Interviewer: The target is ribosomal RNA small subunit methyltransferase D from Gammaproteobacteria: MSPRPPKPVPAASAGTGRPPLGQVRIIAGRWRGSKLPVLDLPGLRPSSDRLRETLFNWLQPVLPGARVLDLFAGSGALGFEAASRGAAQVDLVEQSAAAVTALRASALRLAGDPPEGISVHAADALAWLADPGRGPFDIAFVDPPFNAALWTPALAALAPRLAAGAFVHVESPNAQAAIVPVGWRLHREIRSREAHLGLYRVEPA

The starting binder is a nanobody: QLQLVESGGGLVQAGGSMRLSCAASRNIDYLWMGWHRQAPGKQRELVAKIFLASTLYADSVKGRFTISRDNTKNTVYLQMNSLKVEDTAVYYCAAYDFDDEKWYWGQGTQVTVSS

Where do they meet?

Designer: The target offers hydrophobic P61, V62 and F167, loops carrying P64, G65, D138 and G165, and a basic group of R185, R188 and R201. Numbering is sequential along each chain, not an antibody scheme. All structures and binding outcomes here are computed rather than measured.

Interviewer: Binder F98 rests on target P61, V62 and F167, and its backbone bonds to R188. Is F98->D tighter or looser?

Designer: Far looser in the prediction, with no reliable pose. Aspartate may be too short to cover that hydrophobic patch.

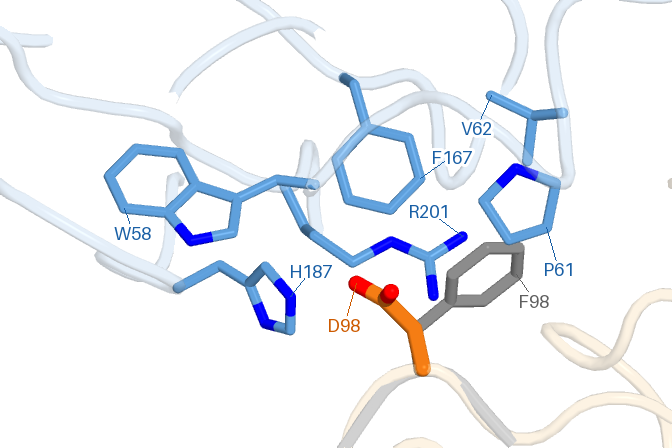
F98->D, old side chain gray and new orange, with target P61, V62 and F167 in blue. Dashes in these pictures mark polar contacts in a single prediction; a bond that most other predictions lack is treated as absent in the text.

Interviewer: Does F98->Y, at that same patch, weaken or strengthen the grip?

Designer: It greatly weakens the predicted grip, leaving the placement uncertain. Perhaps there is no room for a hydroxyl at the ring's tip.

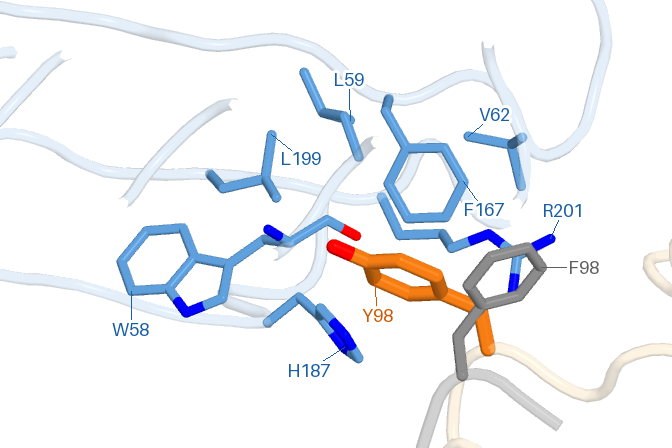
F98->Y with target W58, V62 and F167.

Interviewer: Binder F51 touches target V62 and F167. What happens with F51->W?

Designer: Predicted binding improves, making this the running best. Tryptophan keeps both contacts and adds target D138 and I139, though binder L52 loses target A163. The larger ring probably fills the space better.

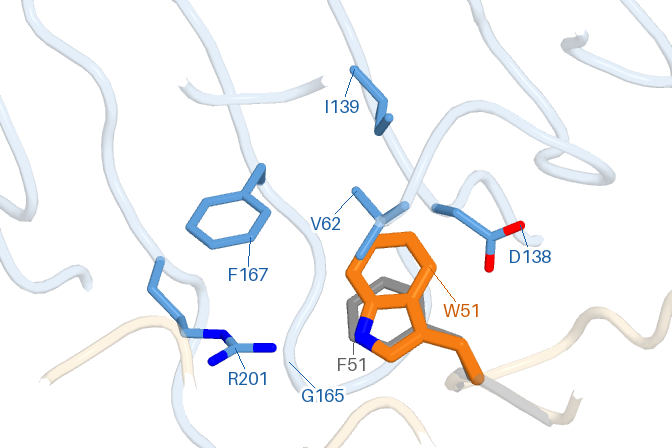
F51->W with target V62, D138, I139 and F167.

Interviewer: Binder L56 lies on target P64 and G65, and binder F98 on the hydrophobic patch. Does L56->F/F98->P make a stronger partner?

Designer: No, a weaker one is predicted. F56 touches only target G65, while P98 meets target F167 and R201. Proline lacks a backbone NH, and the lost bond to target R188 may help outweigh new contacts elsewhere.

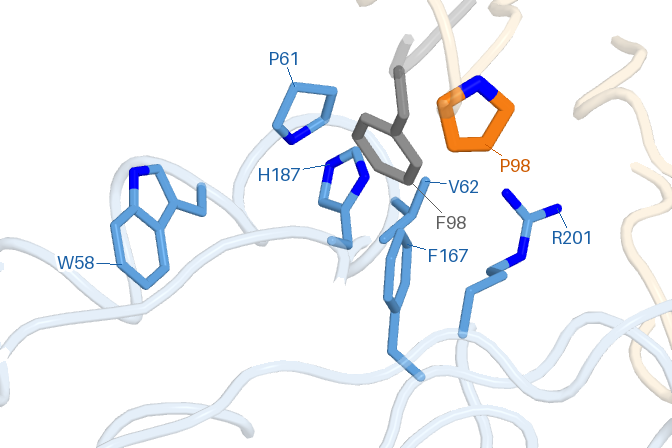
F98->P with target V62, F167 and R201.

Interviewer: Binder S54 hydrogen-bonds to target G65 and D138, and binder Y96 touches target P61. Does S54->W/Y96->L improve affinity?

Designer: No, computed affinity drops sharply, and no dependable pose emerges. Crowding at the serine's site or losing the tyrosine ring could be responsible.

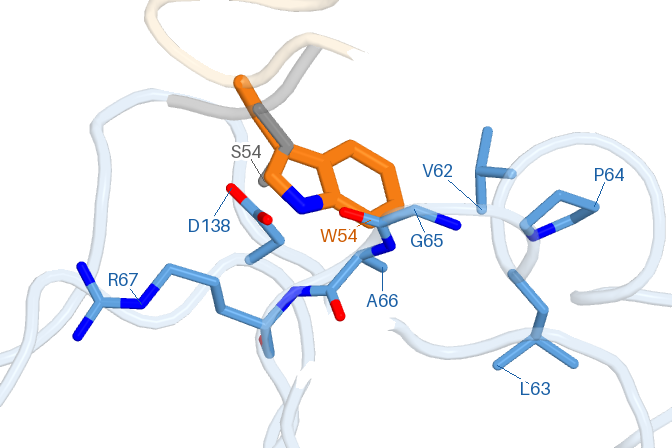
S54->W, overlaid on the earlier pose, with target G65 and D138.

Interviewer: Binder Y30 contacts target A164, G165 and P204, with a backbone bond to R201. Is Y30->H a gain, a loss or neutral?

Designer: A predicted loss. Histidine keeps those contacts, so they don't explain it, although binder F98 loses its bond to target R188.

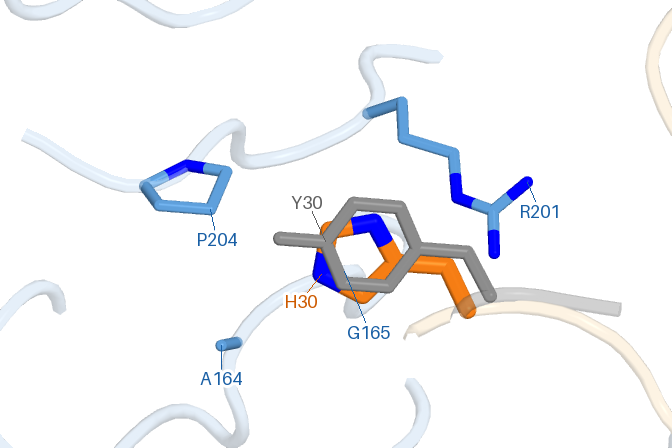
Y30->H with target A164, G165, R201 and P204.

Interviewer: Binder Y30 shares target G165 with binder L52, which also touches target D138. Is Y30->W/L52->Q tighter or looser?

Designer: Much looser, as modelled, with no settled placement. Either tryptophan's bulk or glutamine's polarity might disturb packing against the loop.

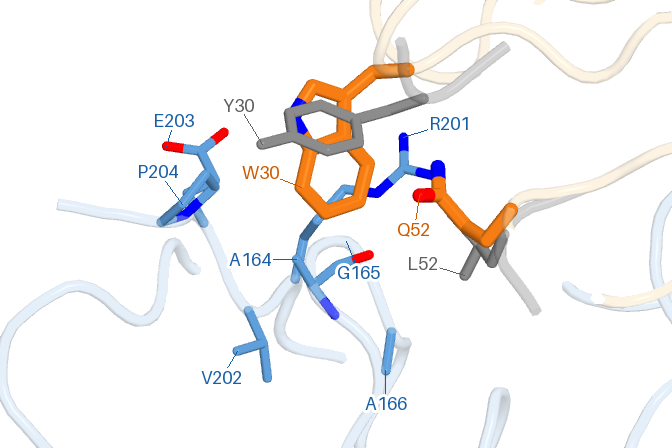
Y30->W/L52->Q, overlaid on the earlier pose, with target A164, G165 and P204.

Interviewer: Binder K49 bonds to target P64's backbone, and binder W51 contacts target V62, D138, I139 and F167. How does K49->V/W51->I affect the grip?

Designer: The expected grip is far weaker, and the pose unresolved. Removing a hydrogen-bond donor and a broad ring together probably costs too much.

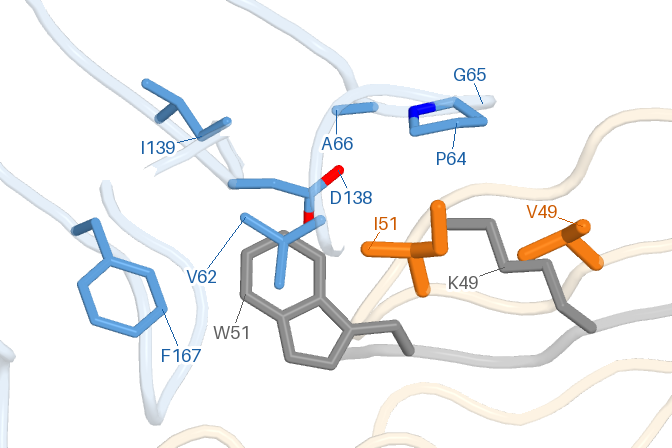
K49->V/W51->I with target V62, P64 and F167.

Interviewer: Binder W32 bonds to target P61's backbone and touches V62, while binder A53's backbone bonds to target D138. What happens with W32->A/A53->T?

Designer: Predicted binding improves greatly, and both substitutions carry forward. A32 only grazes target V62, but binder K49 picks up a bond to target P61. T53 adds contact with target P136 and another hydrogen bond to D138. Either substitution could drive the gain.

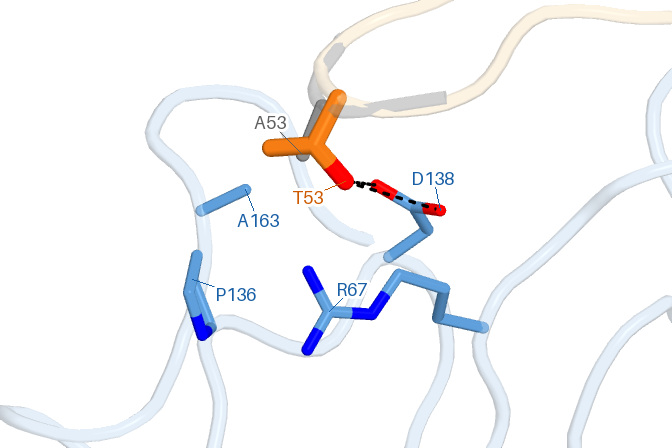
A53->T with target P136, D138 and A163.

Interviewer: Binder T53 holds those contacts, and binder F98 meets target V62, F167 and R188. Does T53->I/F98->E make a stronger partner?

Designer: Yes, a stronger one is predicted, and it becomes the running best. I53 trades the side-chain hydrogen bond for packing against target D138 and A163. E98 keeps the old contacts and adds a salt bridge to target R201. Glutamate may span the patch where aspartate cannot, though the surrounding binder also differs now.

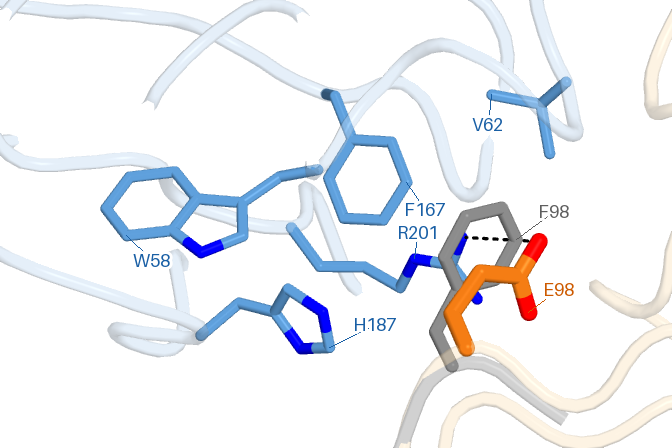
F98->E with target V62, F167 and R201.

Interviewer: Binder Y30 now touches target A164, G165 and R201, and binder L56 touches target P64 and G65. How would you label Y30->R/L56->F?

Designer: A computed loss. F56 keeps leucine's partners, while R30 leaves target A164 and G165 and lies along R201 and P204. The neighbouring positive charges may repel.

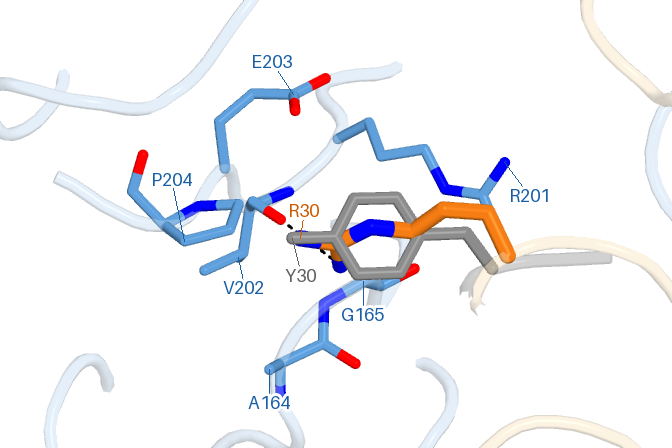
Y30->R with target A164, R201 and P204.

Interviewer: Binder S54 bridges target G65 and D138. Is S54->K tighter or looser?

Designer: Far looser by prediction, without a trustworthy pose. Despite the nearby acid, this spot seems to suit a small hydroxyl better than a long cation.

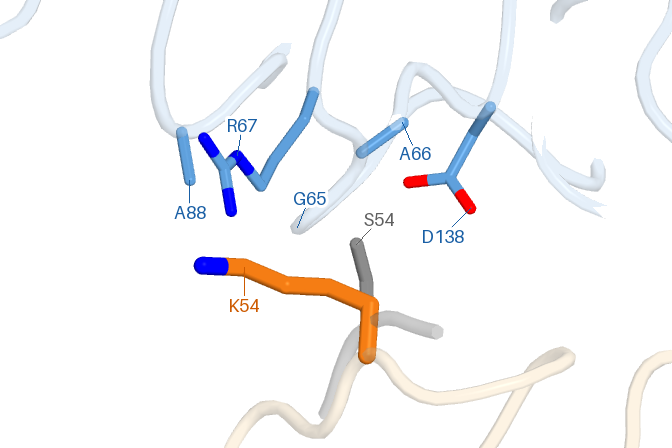
S54->K, overlaid on the earlier pose, with target G65, R67 and D138.

Interviewer: Binder Y30 and L52 both lean on target G165. Does Y30->F/L52->P weaken or strengthen the grip?

Designer: It severely weakens the modelled grip, and no clear pose remains. Proline may distort the binder's CDR2 loop, but its effect isn't isolated.

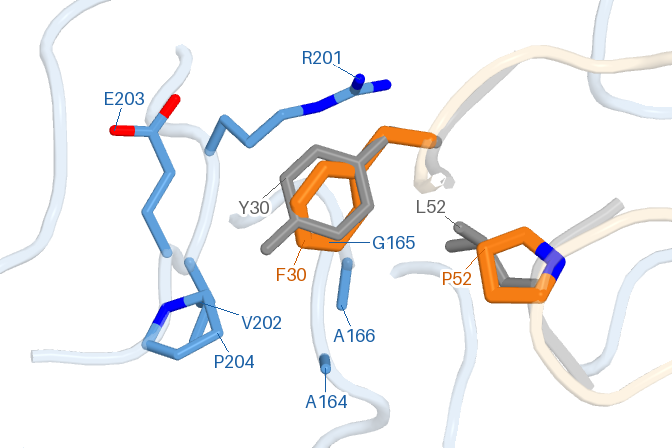
Y30->F/L52->P, overlaid on the earlier pose, with target A164, G165 and R201.

Interviewer: Binder W51 spans target V62, A66, D138, I139 and F167, while binder T55 just brushes target G65. What happens with W51->A/T55->H?

Designer: Predicted binding gets much weaker, with the placement in doubt. The missing tryptophan ring is a plausible cause, though histidine could contribute.

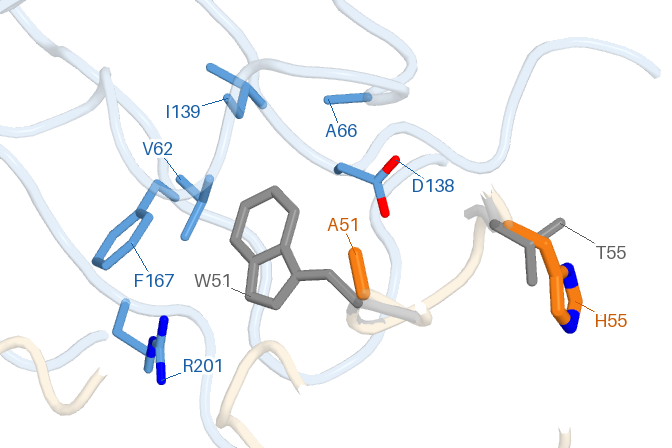
W51->A/T55->H, overlaid on the earlier pose, with target V62, I139 and F167.

Interviewer: Beside that tryptophan, binder L52 contacts target D138 and G165. Does W51->T/L52->G make a stronger partner?

Designer: No, a far weaker one is expected, lacking a reliable pose. Shrinking both neighbours probably strips away central packing.

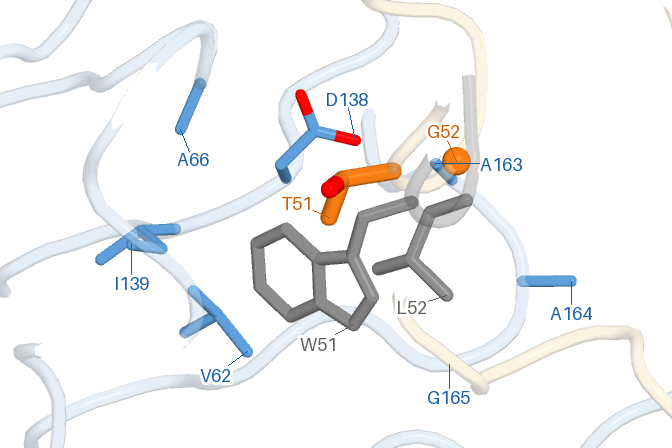
W51->T/L52->G with target V62, D138 and G165.

Interviewer: Binder K49 bonds to the target backbone at V62 and P64. Binder D99 pairs with target R185 and bonds to H187 and R188. Does K49->M/D99->Y improve affinity?

Designer: No, predicted affinity falls steeply, and the arrangement is uncertain. Methionine cannot donate lysine's hydrogen bonds, and tyrosine cannot form the salt bridge, so both may matter.

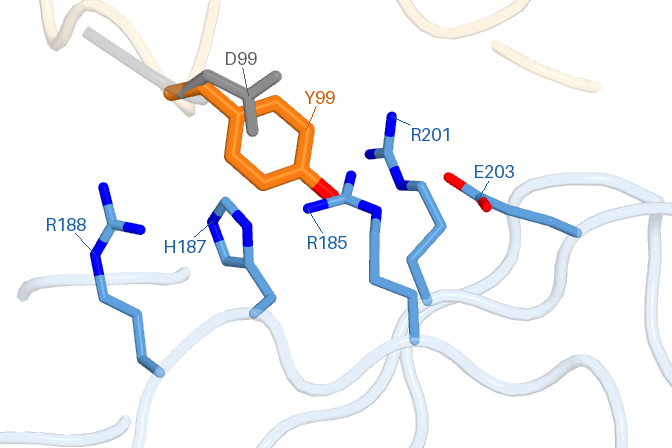
D99->Y, overlaid on the earlier pose, with target R185, H187 and R188.

Interviewer: Binder L56 covers target P64 and G65, and binder E98 engages target V62, F167, R188 and R201. Is L56->A/E98->F a gain, a loss or neutral?

Designer: A large predicted loss. A56 retains only target P64. F98 touches target V62 and F167 without the R201 salt bridge or R188 bond, which probably explains part of the drop.

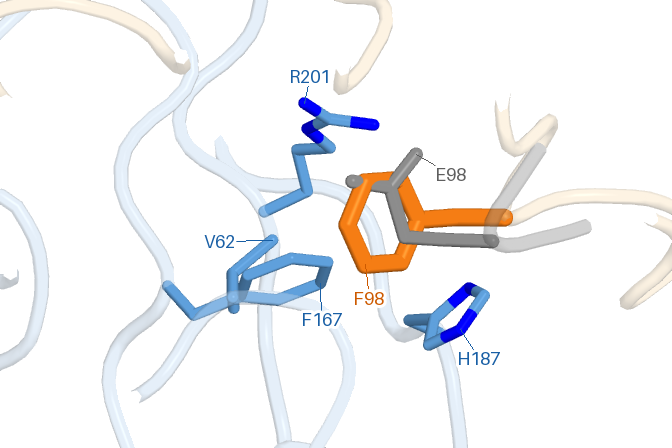
E98->F with target V62, F167 and R201.

Interviewer: With binder Y30 on target A164, G165 and R201, and binder L56 on target P64 and G65, is Y30->F/L56->A tighter or looser?

Designer: Looser, as computed. F30 keeps its partners, adding target P204 and a backbone bond to R201, while A56 scarcely reaches its loop. That suggests lost leucine packing is costly, without proving it.

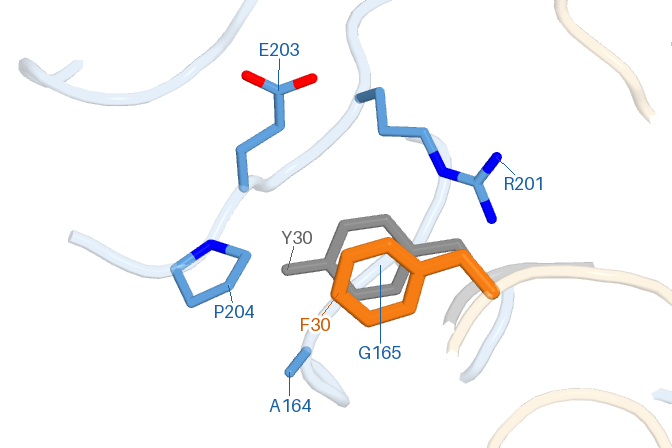
Y30->F with target A164, G165, R201 and P204.

Interviewer: Which design is best overall?

Designer: The one carrying W32->A/F51->W/A53->I/F98->E, predicted to bind far better than the start, with a confidently modelled interface: QLQLVESGGGLVQAGGSMRLSCAASRNIDYLAMGWHRQAPGKQRELVAKIWLISTLYADSVKGRFTISRDNTKNTVYLQMNSLKVEDTAVYYCAAYDEDDEKWYWGQGTQVTVSS

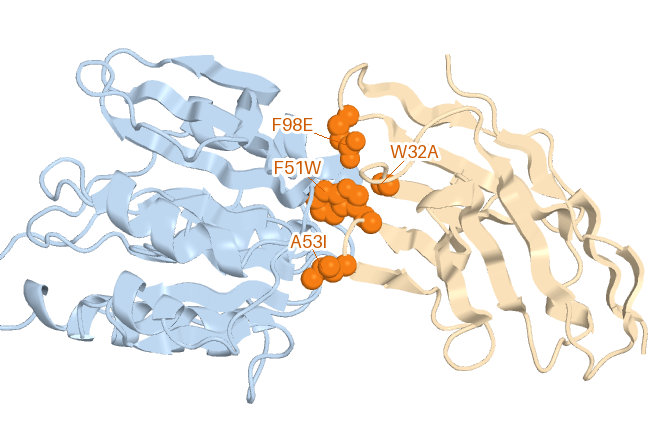
The final complex, target pale blue and binder pale orange, with changed side chains as orange spheres.

Interviewer: What does this target want from a binder?

Designer: The predictions favor an interface built around CDR2. That means a large aromatic at binder position 51 against target V62, I139 and F167, aliphatic side chains at binder 52, 53 and 56, and a small hydrogen-bonding one at binder 54. Binder K49 supplies bonds to the target backbone, binder Y30 and Y96 add ring packing, and binder 32 can be small.

In CDR3, they favor acids at binder 98, 99 and 101, facing target R201, R185 and R188 respectively. They disfavor aspartate or tyrosine at binder 98, histidine at 30 and bulk at 54. Shrinking binder 51 or replacing 49, 52, 56 or 99 also looks best avoided, though that evidence comes only from paired substitutions.